Reading an antibody interface with a DUF2283 protein, mutation by mutation

The starting design is an antibody Fv set against a DUF2283 domain-containing protein from a Dehalococcoidia bacterium.

Target sequence: MKLEYDRKADAIYIYLSDAPYSYGRDLDKERRIDYAEDDTPIGVELLCVSEGLITDGLPNRAEIEQALSDRGIKIFA

Starting design: VH: EVQLQQSGGELAKPGASVKMSCKSSGYEFRSWHAHWAKQAAGAGLEWIGYIIFYYGKKAYNAAFKGKATLAADKSSSTAYMAAAALTSEDSAVYYCARQHLNRIEYWGQGTTLTVSS VL: DVLMTQAPLTLPVSLGDQASISCRSSQALQDEDGNELLEWYLQKPGQSPALLIYKASNRDSGVPDRFSGSGSGTDFTLKISRVEAEDLGVYYCFQSLGDPETFGGGTKLEIK

Structure prediction before any mutation:
């Protein structure tokens, strides 16, 4: 799972699919899911990373949590 | 697809101010940076600064502090650069560019500023 | 400031030649994640800059595989295995680790 961390923006982007972007949907102020035209999740944008992340409602949640944990990124229970 | 449209070219007199715009179209990443760069005729690229839309955080090249002011309007996905106390040395093409993560992938077409002598 | 020094300033080539452009930084460009925050841009005559390489060695989407980036720390290289007419222009390296962020002075790739 490809993950990019922009430390200056305190933001993470997680790539789920190579499909072309069609639209995005905000779960809240800090979490956005991007979708292809067929509603396949293609990416996740996570903000305020240094304050800790909430993974509830994210696609591929278990894999995302593993990738974040492998990098020592704080996740709330 | 992300596209950047910059405002039209400017002709200004010495001592005036100018405000340029850079509108991003496509979907909104809230963590992106709007960068600005200057290129005088026959010269290389010179980084002016950036603004991060979500946080409002700015960074400037020291050479442009007091000359350039960066701003962003989140509701219109538009970045602005204002330049004050213009001289002929400010004549250049000014580019905006959009960074997501660790790459500046999208560049505007440039805005030509000509300061008369 | 992080000083970015490119060499050569002008690189005359024949079409089909290999070209090699050097970029040297005054400080290491590696971030906390081990990424080299070094980018390469091409500005073709009359055009805006376009991204070629990010993180020192990753080609941007649509960039031909004749372009390759390498290097780490303070020494970076862009190679073009077979120069084509569409490759002519000015190449810039750029670092985004430091504050301010800085461009190299440019290398003009031109026909002999």

Numbering runs sequentially along each chain, and residues marked heavy or light belong to the antibody. Heavy CDR-H1 lies across the target's strands, reaching Tyr13, Asp26 and Glu45, while CDR-H2 covers target Ala9, Leu47 and Cys48. The light chain meets target Glu4, Arg7 and Lys8 with opposite charges.

All structures and binding outcomes here are computational estimates, and none has been measured. Each candidate is compared with the reference, the best design so far, which is initially the starting design.

1. Problem: Light Leu97, in CDR-L3, only grazes target Lys8. What does light L97Y do? Solution: Predicted binding is unchanged, and the reference stays. Tyrosine also just brushes Lys8, so its ring apparently finds little to engage.

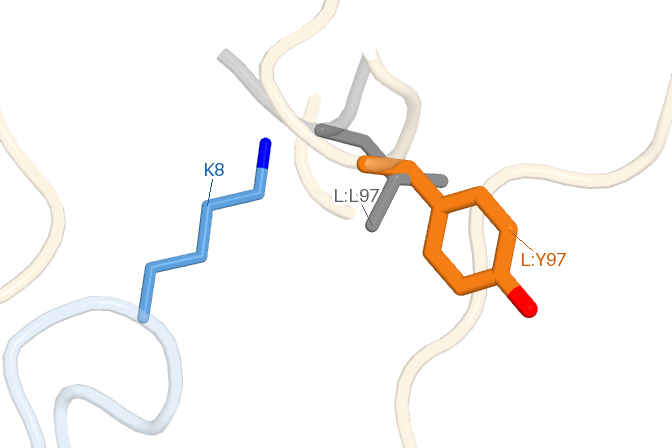
Light L97Y beside target Lys8, with the old side chain gray, the new one orange and target residues blue. The close-ups each come from a single predicted structure, whose polar contacts are dashed; the discussion ignores those that don't recur across predictions.

2. Problem: Heavy Arg30 forms a salt bridge with target Asp26, bonds to the Lys29 backbone and rests on Leu47. Heavy Tyr50 grazes target Lys8, and heavy Leu101 lies against target Glu4 and Tyr13. How does heavy R30N+Y50Q+L101R fare? Solution: It ranks about level and is not kept. Asn30 hydrogen-bonds to Asp26, Gln50 stays peripheral and Arg101 retains Tyr13. The pose shifts, and new contacts, such as heavy His100 with target Asp34, may offset those lost.

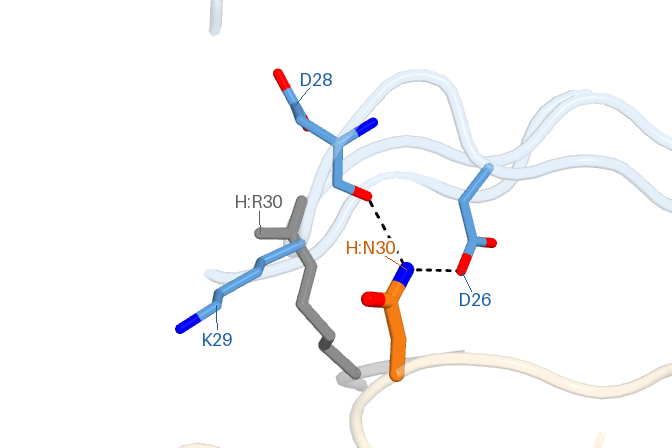
Heavy R30N near target Asp26, Asp28 and Lys29, with the old binder laid onto the new pose.

3. Problem: Heavy Phe29 packs against target Tyr13, heavy Arg30 pairs with target Asp26, and heavy Arg103 skims target Glu4 and Tyr15. What follows from heavy F29W+R30Y+R103G? Solution: Predicted binding is reduced, so the reference stands. Trp29 keeps Tyr13, Tyr30 replaces the salt bridge with a hydrogen bond, and Gly103 has no lasting contact. Removing positive charges near an acidic surface may hurt, but no mutation is isolated.

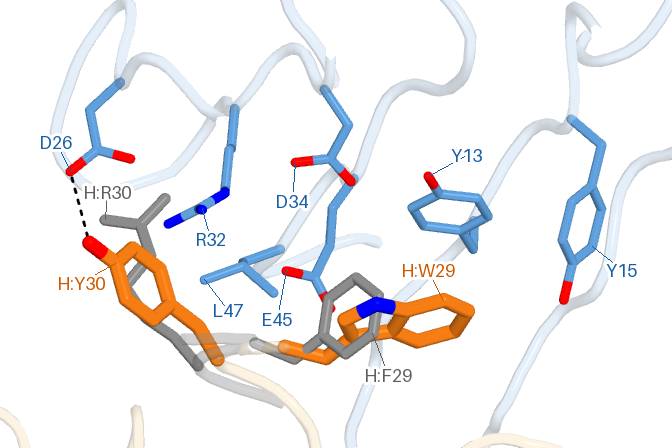
Heavy R30Y+F29W among target residues including Tyr13, Asp26, Arg32 and Leu47.

4. Problem: Heavy Phe29 and Arg30 hold target Tyr13 and Asp26 respectively, and light Glu101 forms a salt bridge with target Lys8. What about heavy F29H+R30K with light E101S? Solution: The model finds it about as likely to bind, and the reference remains. His29 and Ser101 make only glancing contact. Lys30 preserves the Asp26 salt bridge and spreads over neighboring residues, which may compensate.

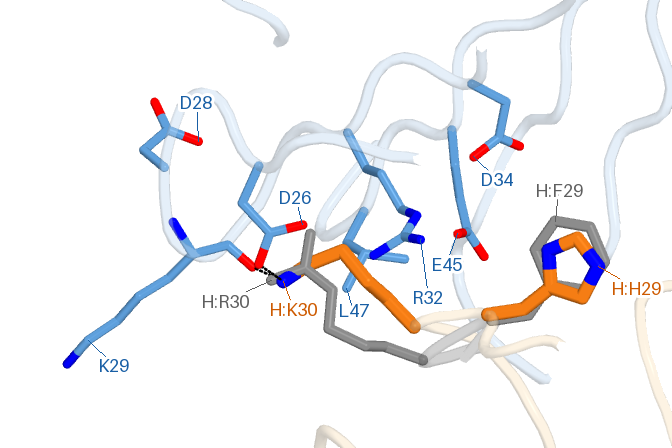
Heavy R30K+F29H near target Asp26, Lys29, Asp34 and Glu45.

5. Problem: Heavy Phe29 sits on target Tyr13, while heavy Tyr50 and Arg103 lie at the margins. Where does heavy F29K+Y50V+R103H land? Solution: It ranks lower and is dropped. The model cannot place it reliably, so contacts offer no explanation.

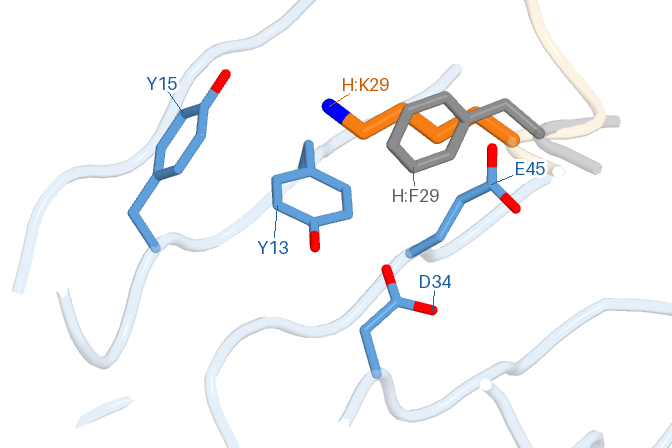
Heavy F29K with target Tyr13, Tyr15, Asp34 and Glu45.

6. Problem: What happens when heavy Phe29, the partner of target Tyr13, changes alone through F29H? Solution: Predicted binding holds steady, and the reference is retained. Histidine still packs against Tyr13, suggesting that a smaller, more polar ring can do the same job.

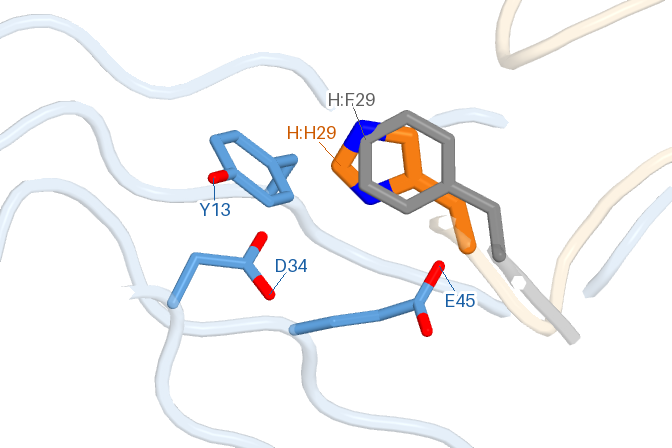
Heavy F29H beside target Tyr13, Asp34 and Glu45.

7. Problem: Heavy His33, in CDR-H1, hydrogen-bonds to target Asp6 and touches Ala9. What does heavy H33Y bring? Solution: This candidate is expected to be a stronger binder and becomes the reference. Tyrosine keeps both contacts, packs against Asp6 and bonds to the Ala9 backbone. Its longer reach probably fills the site better, although light Gly98 loses its bond to target Lys8.

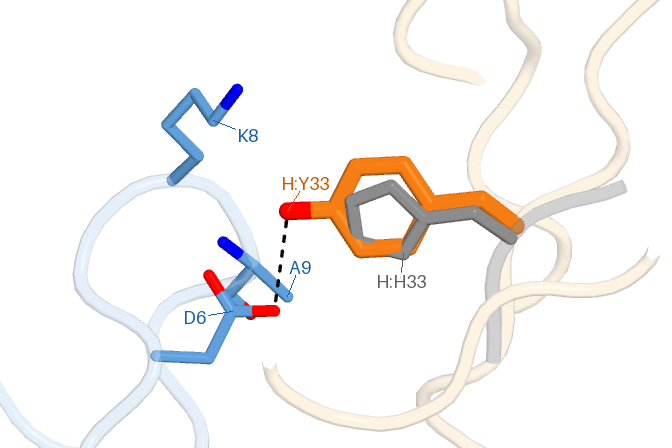
Heavy H33Y with target Asp6, Lys8 and Ala9.

8. Problem: Heavy Phe29 still rests on target Tyr13. Does the hydroxyl added by heavy F29Y matter? Solution: The ranking is essentially the same, so Phe29 stays. Tyrosine touches target Glu45 as well as Tyr13 but adds no hydrogen bond, which may be why little changes.

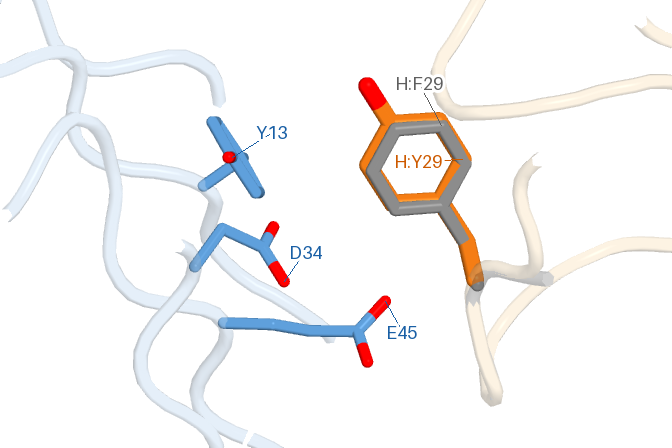
Heavy F29Y beside target Tyr13, Asp34 and Glu45.

9. Problem: Heavy Ile52, in CDR-H2, packs against target Ala9. What is the effect of heavy I52T? Solution: Predicted binding is sharply reduced, and the mutation is discarded. Threonine loses steady contact, and heavy Tyr33 and Tyr55 also give up interactions with Ala9. Isoleucine's nonpolar bulk seems to organize this cluster in a way that shorter, polar threonine cannot.

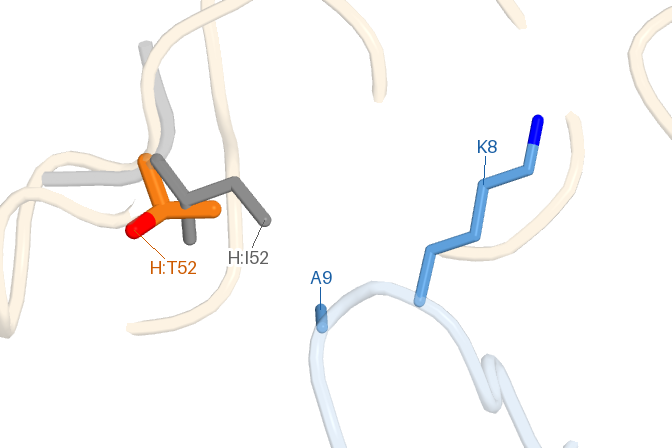
Heavy I52T near target Lys8 and Ala9.

10. Problem: Heavy Tyr54, also in CDR-H2, bonds to the backbone of target Lys29 and lies on Leu47. How does heavy Y54F compare? Solution: Predicted binding is unchanged, as is the reference. Phenylalanine packs against both residues without the hydrogen bond, so the hydroxyl appears dispensable.

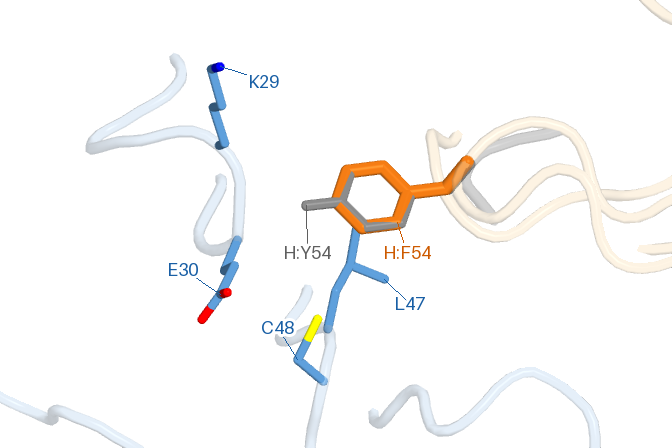
Heavy Y54F with target Lys29, Glu30, Leu47 and Cys48.

11. Problem: Heavy Tyr50 grazes target Lys8, heavy Ile52 covers target Ala9, and heavy Tyr54 spans target Lys29 and Leu47. What comes of heavy Y50I+I52T+Y54R? Solution: By the model it is far less likely to bind, and it is set aside. No dependable pose emerges. I52T alone causes a large drop and could suffice here, leaving the other mutations' effects unknown.

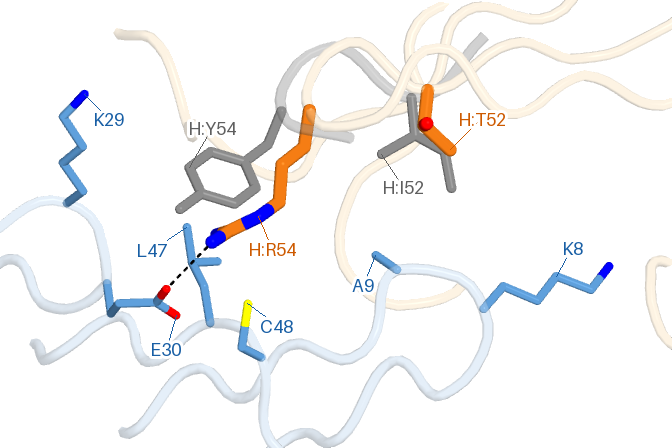
Heavy Y54R+I52T near target Ala9, Lys29 and Leu47.

12. Problem: Heavy Tyr33 both packs against and bonds to target Asp6 and Ala9. How does heavy Y33N perform? Solution: A weaker binder is expected, so Tyr33 stays. Asparagine hardly reaches either residue, and heavy Gln99 bonds to Asp6 instead. A short polar side chain seems a poor substitute for the ring.

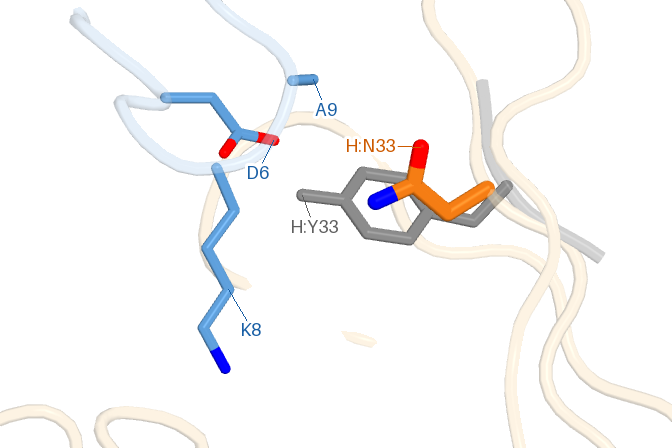
Heavy Y33N with target Asp6, Lys8 and Ala9.

13. Problem: Heavy Tyr54 contacts target Leu47 and the Lys29 backbone. What does heavy Y54K do there? Solution: The candidate ranks lower and is not adopted. Lysine keeps Leu47 but loses the hydrogen bond. Since phenylalanine gives up that bond at no apparent cost, the likelier cause is the missing ring, or a positive charge near Lys29.

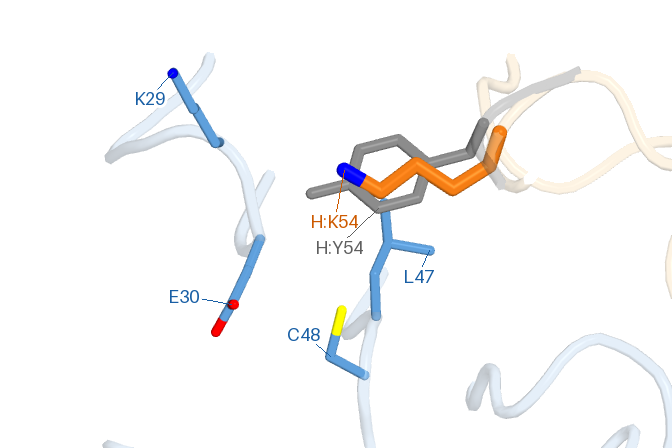
Heavy Y54K with target Lys29, Glu30, Leu47 and Cys48.

14. Problem: Heavy Phe29 rests on target Tyr13, heavy Tyr54 meets target Lys29 and Leu47, and heavy Asn102, in CDR-H3, skims target Tyr5. What results from heavy F29H+Y54F+N102H? Solution: Predicted binding is improved, and all three mutations enter the reference. His29 touches Tyr13 and Glu45, Phe54 covers Leu47 and Cys48, and His102 packs against and bonds to Glu4. Heavy His100 gains a bond to target Glu45, while heavy Tyr33 loses its Ala9 backbone bond. F29H and Y54F are each neutral alone, which hints at His102, but it is never tested separately and the gain may need the combination.

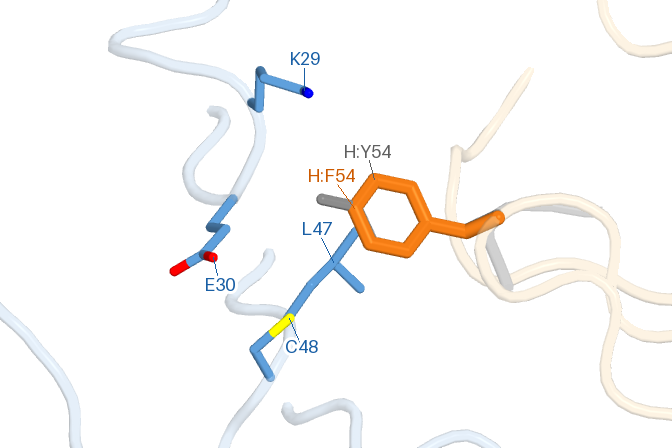
Heavy Y54F, one of this candidate's mutations, with target Lys29, Glu30, Leu47 and Cys48.

15. Problem: Heavy Tyr27 leans on target Tyr21, heavy Arg30 engages target Asp26 and nearby backbone, and heavy Ile52 covers target Ala9. How does heavy Y27F+R30D+I52K fare? Solution: It ranks far lower, leaving the reference in place. With no trustworthy pose, the cause is uncertain. Asp30 could repel Asp26, and Lys52 would bring charge into a nonpolar contact.

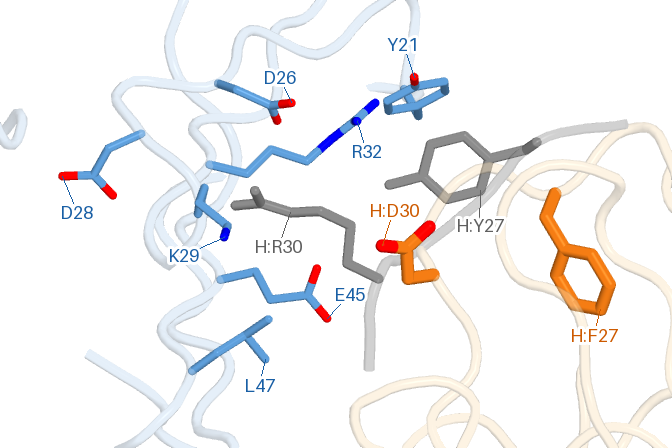
Heavy R30D+Y27F near target Tyr21, Asp26 and Lys29, with the variant laid onto the earlier design's pose.

16. Problem: Heavy Ser31 hydrogen-bonds to target Glu45, heavy Tyr50 now packs against target Lys8, and light Asp33 forms salt bridges with target Arg7 and Arg71. What about heavy S31G+Y50F with light D33G? Solution: The model rates it less likely to bind, and it is passed over. Gly31 bonds to Glu45 only through its backbone, Phe50 loosens from Lys8, and Gly33 loses the salt bridges. Any of these losses could contribute.

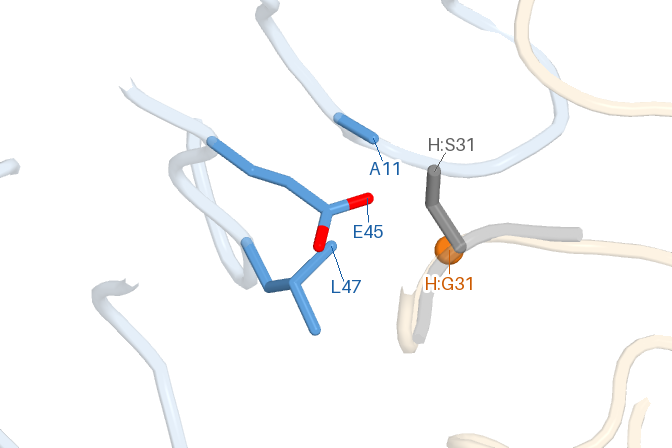
Heavy S31G with target Ala11, Glu45 and Leu47.

17. Problem: Light Leu97 now has no persistent target contact. What does light L97S change? Solution: Predicted binding stays the same, and Leu97 is kept. Serine makes no steady contact either. Together with the tyrosine result, this suggests a position largely outside the interface.

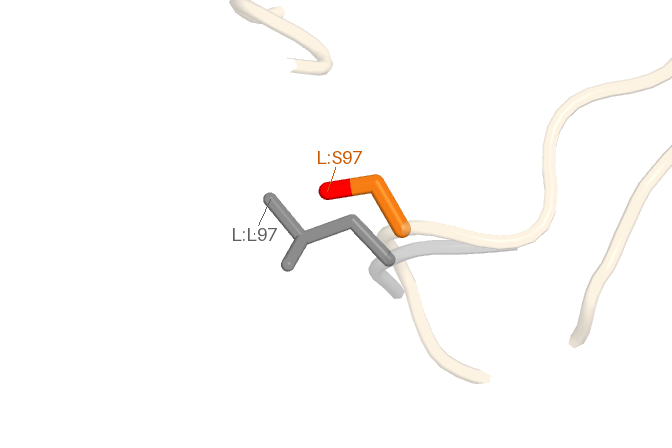
Light L97S, with no target residue close enough to be drawn.

18. Problem: Heavy His100, in CDR-H3, hydrogen-bonds to target Glu45. What happens with heavy H100W? Solution: The candidate ranks higher and becomes the reference. Tryptophan keeps the Glu45 bond and packs against target Tyr13, which heavy His29 releases. The indole probably suits this spot because it offers both an NH donor and a broad aromatic face.

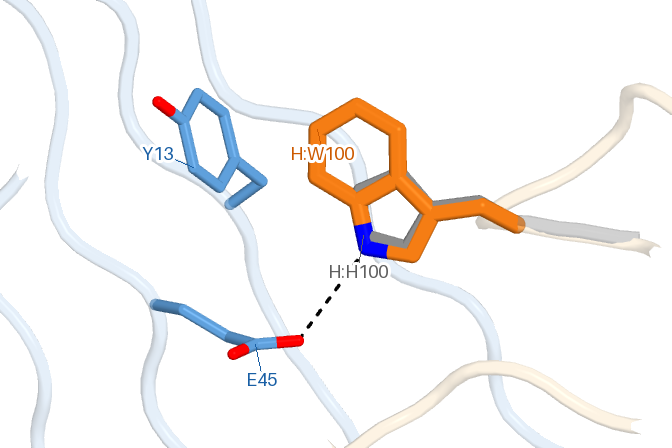
Heavy H100W with target Tyr13 and Glu45.

The best design is this last reference, heavy F29H+H33Y+Y54F+H100W+N102H, with the light chain unaltered. It ranks far above the start, and its modelled interface is confident.

Final design: VH: EVQLQQSGGELAKPGASVKMSCKSSGYEHRSWYAHWAKQAAGAGLEWIGYIIFFYGKKAYNAAFKGKATLAADKSSSTAYMAAAALTSEDSAVYYCARQWLHRIEYWGQGTTLTVSS VL: DVLMTQAPLTLPVSLGDQASISCRSSQALQDEDGNELLEWYLQKPGQSPALLIYKASNRDSGVPDRFSGSGSGTDFTLKISRVEAEDLGVYYCFQSLGDPETFGGGTKLEIK

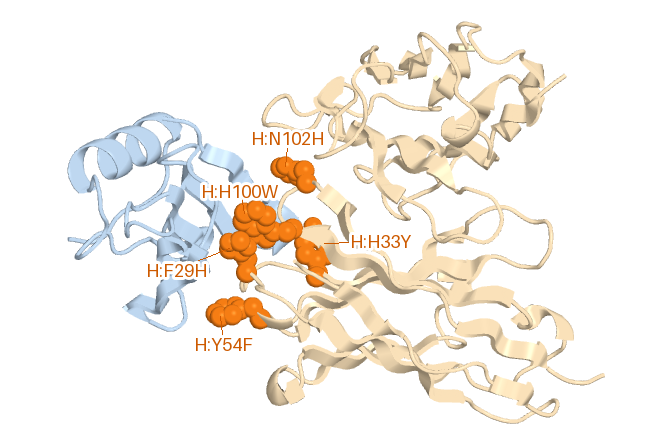
The whole final complex, with the target pale blue, the binder pale orange and side chains that differ from the start as orange spheres.

What does this target want from a binder? The predictions favor a close fit around target Asp6 and Ala9, with tyrosine at heavy 33 and nonpolar isoleucine at heavy 52, alongside heavy Tyr55. They favor an aromatic ring at heavy 54 over target Leu47, and tryptophan at heavy 100 to span target Tyr13 and Glu45. Histidine at heavy 102, facing target Glu4, belongs to a favored combination.

The final model also pairs heavy Arg30 with target Asp26, heavy Ser31 with target Glu45, light Glu32 and Asp33 with target Arg7, light Lys55 with target Glu4, and light Glu101 with target Lys8. None of these is tested alone, and heavy 30 and light 101 can change within neutral combinations. Heavy 29 accepts phenylalanine, tyrosine or histidine, and light 97 appears indifferent.

The predictions argue most clearly against threonine at heavy 52, and also against asparagine at heavy 33 and lysine at heavy 54. On evidence from combinations only, they discourage an acid at heavy 30, lysine at heavy 52, and glycine at heavy 31 or light 33.